# Mutations in an antibody Fv designed against a MafI family immunity protein

The target was a MafI family immunity protein from an unclassified Pseudomonas.

Target sequence: MHHRNKDLRADFIEVLDEVSTLMSMAYEQLGPVPEDHALAQAGLENGREAVLDYVDHNEASLAFEHLLYMIDEPPLVISKKCRVVLARIATTLEMPFNE

Starting Fv, numbered sequentially along each chain: VH: EVKLVESGGGLVKPGGSLKLSCAASGFSMRYDWMSWIRQTPEKRLEWVATIIGRFSRTYYPDSVKGRFTISKDNARNTLYLQMSSLRSGDTALYYCTRSPPDLTSKIVWGQGTTVTVSS VL: DVLMTQTPLSLPVSLGDQASISCRSSQSIDPSDPNISLEWYLQKPGQSPKLLIYKVSNRASGVPDRFSGSGSGTDFTLKISRVEAEDLGVYYCFQRSHRSMTFGSGTKLEIK

The two are predicted to dock like this:
Amino acid sequence: MHHRNKDLRADFIEVLDEVSTLMSMAYEQLGPVPEDHALAQAGLENGREAVLDYVDHNEASLAFEHLLYMIDEPPLVISKKCRVVLARIATTLEMPFNE
Amino acid sequence: EVKLVESGGGLVKPGGSLKLSCAASGFSMRYDWMSWIRQTPEKRLEWVATIIGRFSRTYYPDSVKGRFTISKDNARNTLYLQMSSLRSGDTALYYCTRSPPDLTSKIVWGQGTTVTVSS
Amino acid sequence: DVLMTQTPLSLPVSLGDQASISCRSSQSIDPSDPNISLEWYLQKPGQSPKLLIYKVSNRASGVPDRFSGSGSGTDFTLKISRVEAEDLGVYYCFQRSHRSMTFGSGTKLEIK
């Protein structure tokens, strides 16, 4: 049980390391964010903290939802390795995911 | 600009059914936390139903569980509340509300649609 | 189920007075829990409720600094340092998460 929780958190961090880098690049390339732009949506720029807070407060399913939100809404193009880790998170959480 | 427009309210007899709609614009509701909240004639606010996120998980208080069904159509950006077995205590102004999946963001409220359950 | 008890139900004041409204929850609320927000709303006649305070003590954008929220555990307070005419209406405390919402009964702030 403790090993699975540590492995799950580590998987979230691995995906977040890539996703946070891509997110930072998106904000930097855009510069000032127009009010009607996808990057103006709440929970994207500070999403890493939100995801880890959910994981650390026994809401891993909600953390996974938020992580997918961060990937889909800009959108971000993630690596194949990152997709494999996402699929492992989904399997651990018994949640549907097929990308 | 985020907008929520409720419709479908009206007068219905006890035991009847009614379906409310909420048309949303200015955001995609695919990941959002969408809810129905009602205000009684006595001005009490009561949560009615919530549907969240990409996986459409739903939550209800015991007072409406089994009688009301929240649903959404992401393609039409529309939220629904199917109400059945209506009682006089269900008489209220029904608000559609939206929250991003982030509790530091404010809830956006529609103008409400009135449901009156009366003989 | 969480129950939110709000006192007083009616609060008559003179303009310029301080006002204090209490909210007690039946279950402890951890202000550091990212899954729960304890909030305060003001509703004026004919309008939807408007957010004043979220996560116990954070003022929403555009809310004057005469409004302050505080509390922990089961006991929470909204204070208005100098009541102005636009502050009149009904105040609600409100606990929300992704899966539930619970409201206090409301406090009517009115001129005596």

All structures, and every gain or loss in binding described here, were computed rather than measured.

(1) Heavy-chain R57Y/S105T ranked lower than the starting design, which remained the running best. Arg57 had only grazed target Ser61, and Ser105 had only grazed target Ala42. The mutant could not be placed reliably on the target, and such marginal original contacts did not explain the decline.

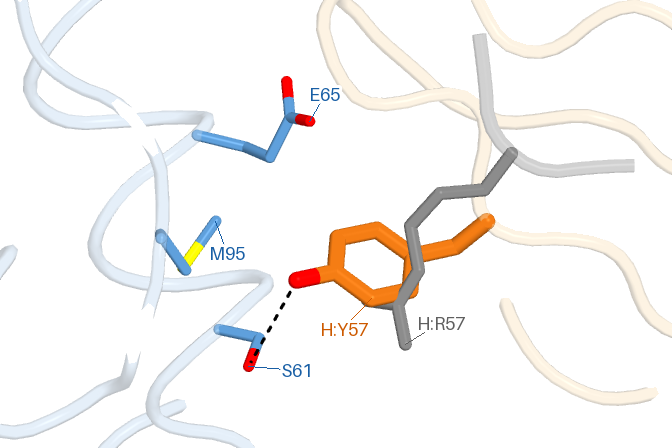
Heavy-chain R57Y near target Ser61, Glu65 and Met95, with the old side chain in gray, the new one in orange and target residues in blue. Only one of the repeated predictions is pictured each time, with dashes for its possible hydrogen bonds; the text counts only contacts that most of the models share.

(2) Heavy-chain R54Q/F55W was predicted to weaken binding greatly and was discarded. Arg54 had formed a salt bridge with target Asp72, Phe55 had rested against target Glu65, Leu68, Met95 and Pro96, and both had made backbone hydrogen bonds to Glu65. No dependable binding mode emerged for the mutant. Glutamine lacks the charge for a salt bridge and tryptophan may have been too large for this mostly nonpolar patch, so either could have been responsible.

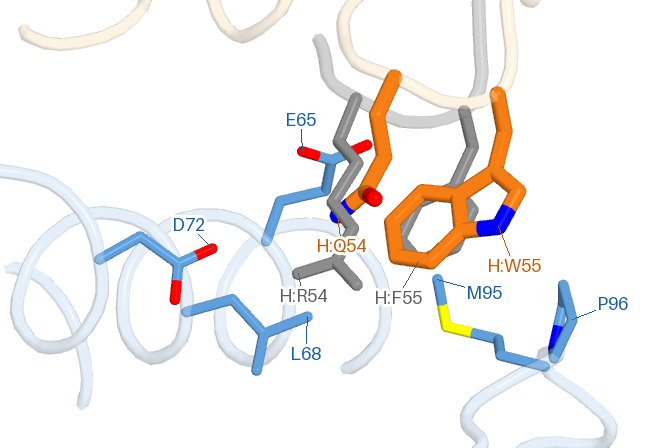
Heavy-chain R54Q/F55W overlaid on the earlier pose, with target Glu65, Leu68, Asp72, Met95 and Pro96.

(3) With heavy-chain Y31H/R54Q, computed binding went down sharply, and the starting design was kept. Tyr31 had lain against target Leu68, Tyr69 and Asp72 and hydrogen-bonded to Asp72, the same carboxylate that paired with Arg54. The mutant's position on the target was uncertain, but replacing both of these partners of Asp72 plausibly removed an anchor.

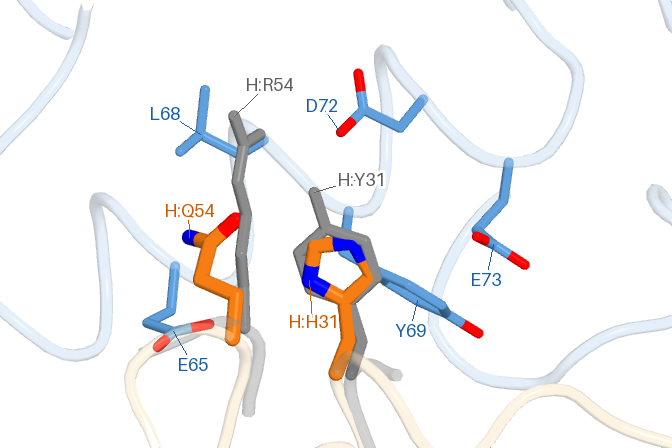
Heavy-chain Y31H/R54Q overlaid on the earlier pose, with target Leu68, Tyr69 and Asp72.

(4) Light-chain N35F/H98Y ranked far lower than the starting design and was dropped. Asn35 had contacted target Tyr54, and His98 had contacted target Leu62. The larger aromatic side chains may have crowded this surface, although without a trustworthy model of the complex the loss could not be traced to either one.

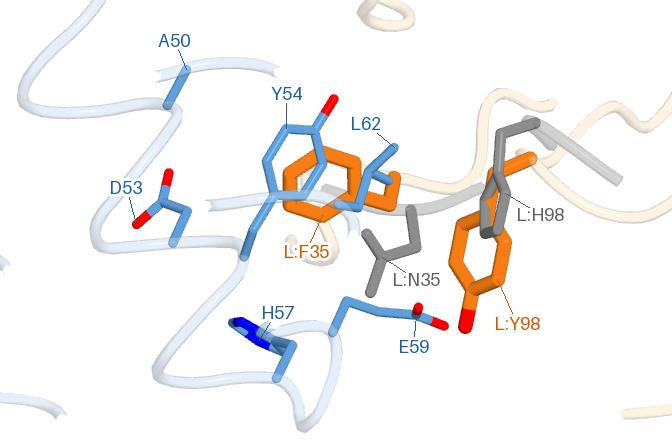
Light-chain N35F/H98Y overlaid on the earlier pose, with target Asp53, Tyr54, Glu59 and Leu62.

(5) Light-chain P34Y/H98F was predicted to strengthen binding, and this design became the running best. Pro34 had touched target Asp53 and His57, whereas Tyr34 lay along the target helix at Glu49, Ala50 and Asp53. Phe98 kept the contact with target Leu62 and added Glu59. Broader packing by one or both rings apparently outweighed two costs: light-chain Asp33 now sat near the like-charged target Asp53, and heavy-chain Phe55 lost its backbone hydrogen bond to target Glu65.

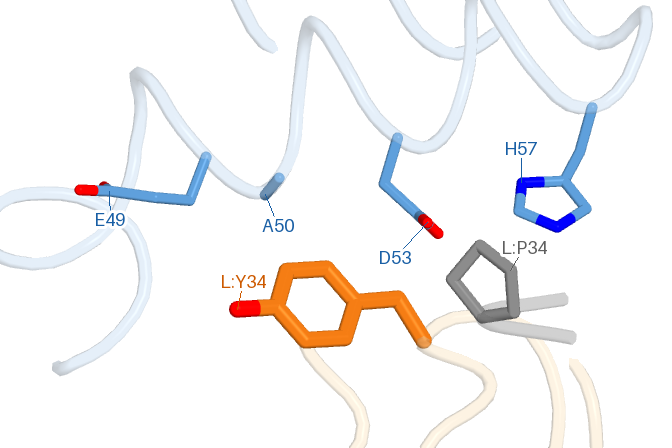
Light-chain P34Y with target Glu49, Ala50, Asp53 and His57.

(6) The design carrying heavy-chain D102R/S105W was expected to be a much weaker binder than the running best and was not retained. Asp102 had sat against target Gly43, while Arg102 reached target Ala50 and formed a salt bridge with Asp53. Trp105 found no stable partner, where serine had brushed target Ala42. The new salt bridge was therefore not enough, perhaps because the heavy-chain CDR3 loop accommodated the bulkier residues poorly.

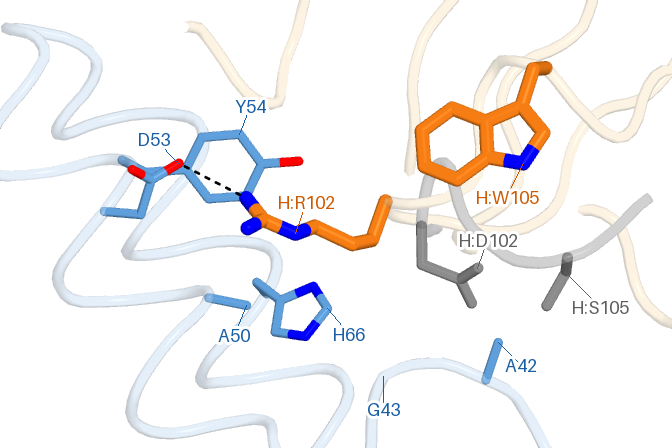
Heavy-chain D102R/S105W with target Ala42, Gly43, Ala50 and Asp53.

(7) Heavy-chain G53N with light-chain D33N/Y34E ranked far lower, leaving the running best unchanged. Asn33 removed the like-charge pairing with target Asp53 but made no lasting contact. Glu34 gave up the tyrosine's packing against target Glu49, Ala50 and Asp53, an acidic stretch likely to repel it. Heavy-chain Asn53 met target Glu65 more fully than glycine had, but the neighbouring Arg54 lost its backbone hydrogen bond to that residue. Either chain could have contributed to the drop.

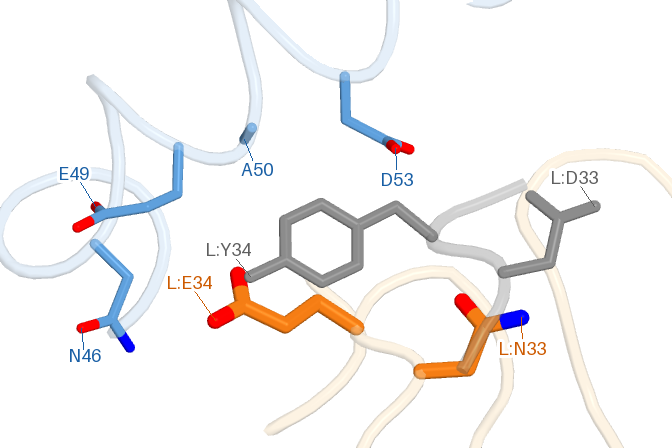
Light-chain D33N/Y34E with target Asn46, Glu49, Ala50 and Asp53.

(8) With heavy-chain R30Y/P100R, computed binding went up, and both mutations were carried forward. Arg30 had formed a salt bridge with target Asp72, while Tyr30 made no persistent contact. Pro100 had scarcely reached target Gln41, but the longer, positively charged Arg100 hydrogen-bonded to it and formed a salt bridge with target Glu73. The contacts suggested a gain at position 100, although the two mutations were not tested separately.

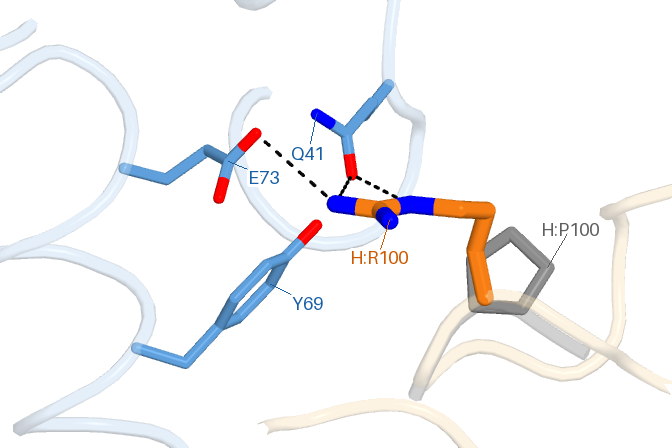
Heavy-chain P100R with target Gln41, Tyr69 and Glu73.

(9) Heavy-chain T104V with light-chain D33S/F98P ranked higher and became the running best. Val104 settled against target Ala42, a nonpolar match where threonine had made only glancing contact. Neutral Ser33 ended the like-charge pairing with target Asp53. Pro98 kept the contact with target Leu62 but gave up Tyr54 and Glu59. Elsewhere, heavy-chain Ile52 gained contact with Leu62, and light-chain Tyr34 gained a backbone hydrogen bond to Asp53 as light-chain Asn35 lost its hydrogen bond there. Reduced repulsion and new nonpolar packing may both have helped.

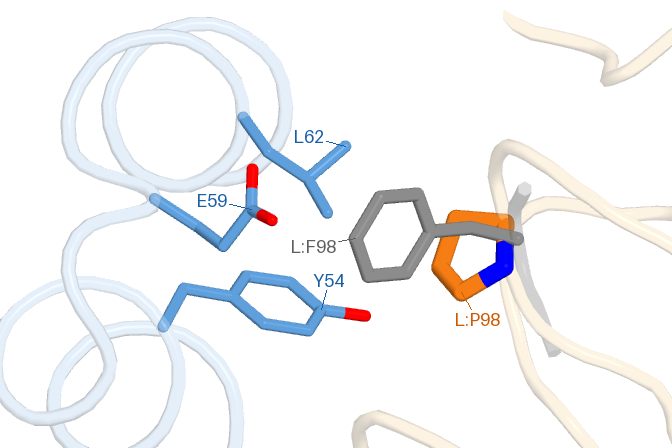
Light-chain F98P with target Tyr54, Glu59 and Leu62.

(10) Heavy-chain R100W with light-chain Y34R was predicted to weaken binding substantially and was set aside. Trp100 contacted target Ala42 instead of Gln41, and heavy-chain Val104 lost its own contact with Ala42. Arg34 retained the contacts with target Glu49 and Asp53, including the backbone hydrogen bond, but lost Asn46 and Ala50 and formed no salt bridge. A regained hydrogen bond from light-chain Asn35 to Asp53 did not compensate. This acidic stretch may suit a flat ring better than a positive charge, though the heavy-chain mutation could also explain the result.

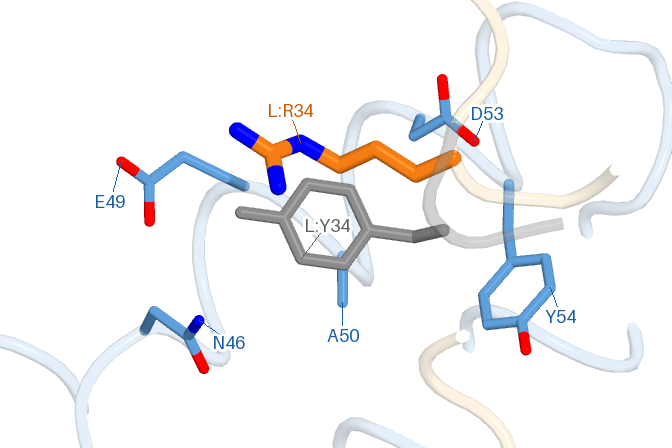
Light-chain Y34R with target Asn46, Glu49, Ala50 and Asp53.

(11) For heavy-chain Y31G with light-chain N35S, computed binding went down, so the running best stood. Glycine, having no side chain, lost the packing of Tyr31 against target Glu65, Leu68, Tyr69 and Asp72, along with the hydrogen bond to Asp72. Ser35 exchanged the asparagine's contact with target Tyr54 for backbone and side-chain hydrogen bonds to target Asp53. These polar gains probably could not make up for the missing ring.

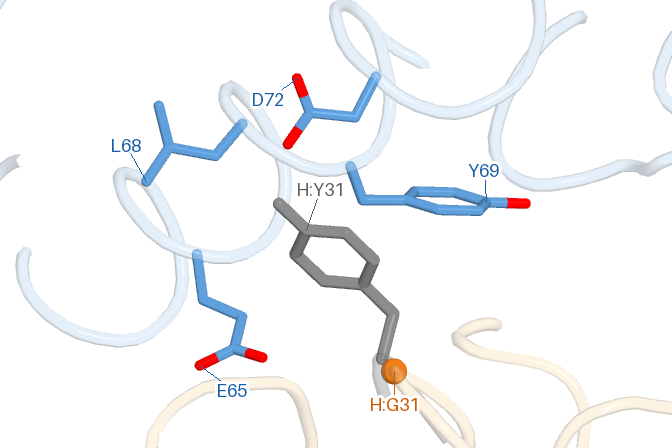
Heavy-chain Y31G with target Glu65, Leu68, Tyr69 and Asp72.

(12) Heavy-chain P101V/D102V with light-chain R99H was expected to give a weaker binder and was not adopted. Val101 contacted target His66 where proline had met Tyr69, and Val102 only skimmed target Tyr54 where aspartate had rested on Ala42. His99 still touched target Glu59, but a hydrogen bond replaced the salt bridge, as expected for a mostly uncharged side chain. Light-chain Asn35 gained contact with target His57, while light-chain Tyr34 lost target Asn46. The missing charge pair and the altered heavy-chain packing were both plausible causes.

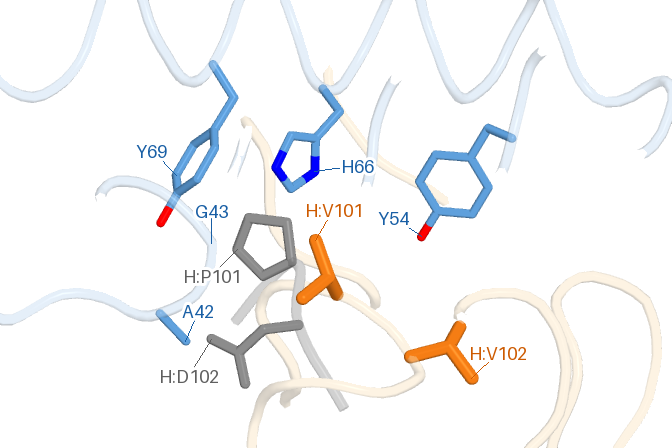
Heavy-chain P101V/D102V with target Ala42, Tyr54, His66 and Tyr69.

(13) Heavy-chain R100P/V104T with light-chain S33D ranked far lower than the running best and was rejected. Each mutation restored a starting residue. Pro100 and Thr104 lost the contacts with target Gln41 and Ala42, respectively, Asp33 again placed a negative charge beside target Asp53, and light-chain Tyr34 lost target Asn46. This supported the joint value of Arg100, Val104 and Ser33 without showing which mattered most.

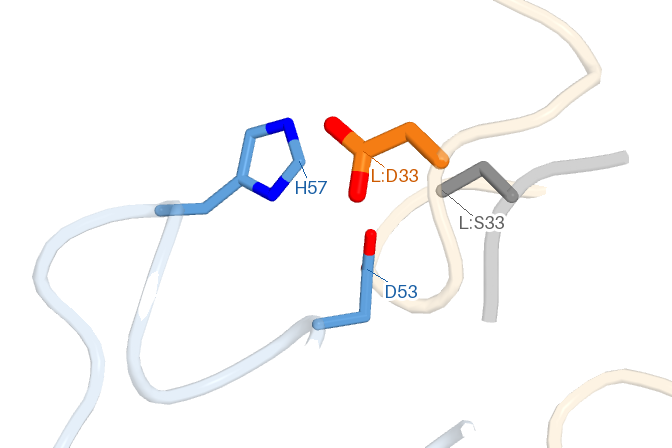
Light-chain S33D with target Asp53 and His57.

(14) Heavy-chain Y31F with light-chain P98W was predicted to weaken binding, and neither mutation was kept. Phe31 still lay against target Leu68, Tyr69 and Asp72, but it lost Glu65 and, lacking a hydroxyl, the hydrogen bond to Asp72. Trp98 extended beyond target Leu62 to Tyr54, His57 and Glu59, hydrogen-bonding to the last. Light-chain Asn35 gained hydrogen bonds to target Asp53 and the Ala50 backbone, while light-chain Tyr34 lost its backbone bond to Asp53 and heavy-chain Arg57 left target Ser61. The added contacts brought no net benefit, possibly because the tyrosine hydroxyl mattered more or the tryptophan disturbed the surrounding fit.

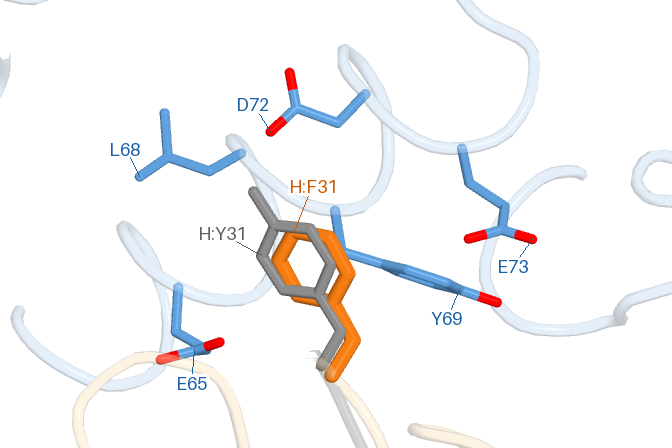
Heavy-chain Y31F with target Glu65, Leu68, Tyr69 and Asp72.

(15) With heavy-chain R57L and light-chain S33K, computed binding fell steeply, and the running best was retained. Leu57 kept the arginine's contact with target Ser61 and added Leu62. Lys33, like serine, only brushed target Asp53, and it also grazed His57, forming no salt bridge. The Fv shifted on the target, separating heavy-chain Tyr31 from target Glu65, heavy-chain Val104 from target Ala42 and light-chain Tyr34 from target Asn46. These scattered losses probably outweighed the local gain.

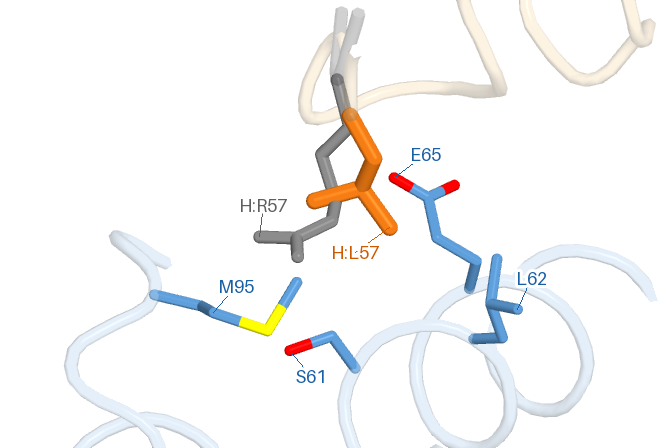
Heavy-chain R57L with target Ser61, Leu62, Glu65 and Met95.

Design 9 was the best overall. It carried heavy-chain R30Y/P100R/T104V and light-chain D33S/P34Y/H98P, ranked far higher than the starting design, and had a confidently predicted interface.

Final Fv: VH: EVKLVESGGGLVKPGGSLKLSCAASGFSMYYDWMSWIRQTPEKRLEWVATIIGRFSRTYYPDSVKGRFTISKDNARNTLYLQMSSLRSGDTALYYCTRSRPDLVSKIVWGQGTTVTVSS VL: DVLMTQTPLSLPVSLGDQASISCRSSQSIDPSSYNISLEWYLQKPGQSPKLLIYKVSNRASGVPDRFSGSGSGTDFTLKISRVEAEDLGVYYCFQRSPRSMTFGSGTKLEIK

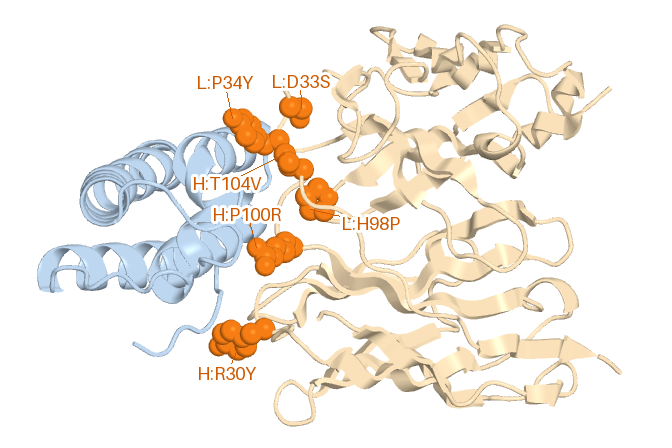
The final complex, with the target in pale blue, the binder in pale orange and the side chains that differ from the start as orange spheres.

On the heavy chain, the predictions favored an aromatic and basic anchor on the target helix running through Glu65, Leu68, Tyr69 and Asp72. Tyr31 supplied a ring and a hydroxyl, Arg54 a positive charge for Asp72, and Phe55 a nonpolar ring for target Phe64, Leu68 and Met95. In the heavy-chain CDR3 loop, they favored a long polar Arg100 at target Gln41, Pro101 at target Tyr69, and a short Asp102 and nonpolar Val104 at target Ala42. The salt bridge from Arg100 to target Glu73 did not persist in the final model.

On the light chain, the predictions favored a small neutral residue at position 33 beside target Asp53, a tyrosine at 34 along the target helix from Asn46 to Asp53, and Asn35 against target Tyr54. A compact Pro98 sufficed at target Leu62, with Arg99 providing a positive charge for target Glu59.

Because mutations were always made in groups, these preferences were inferred from combinations. The predictions disfavored designs that stripped the heavy-chain anchor, placed acidic residues beside target Glu49 and Asp53, or added bulk or positive charge at the expense of existing contacts.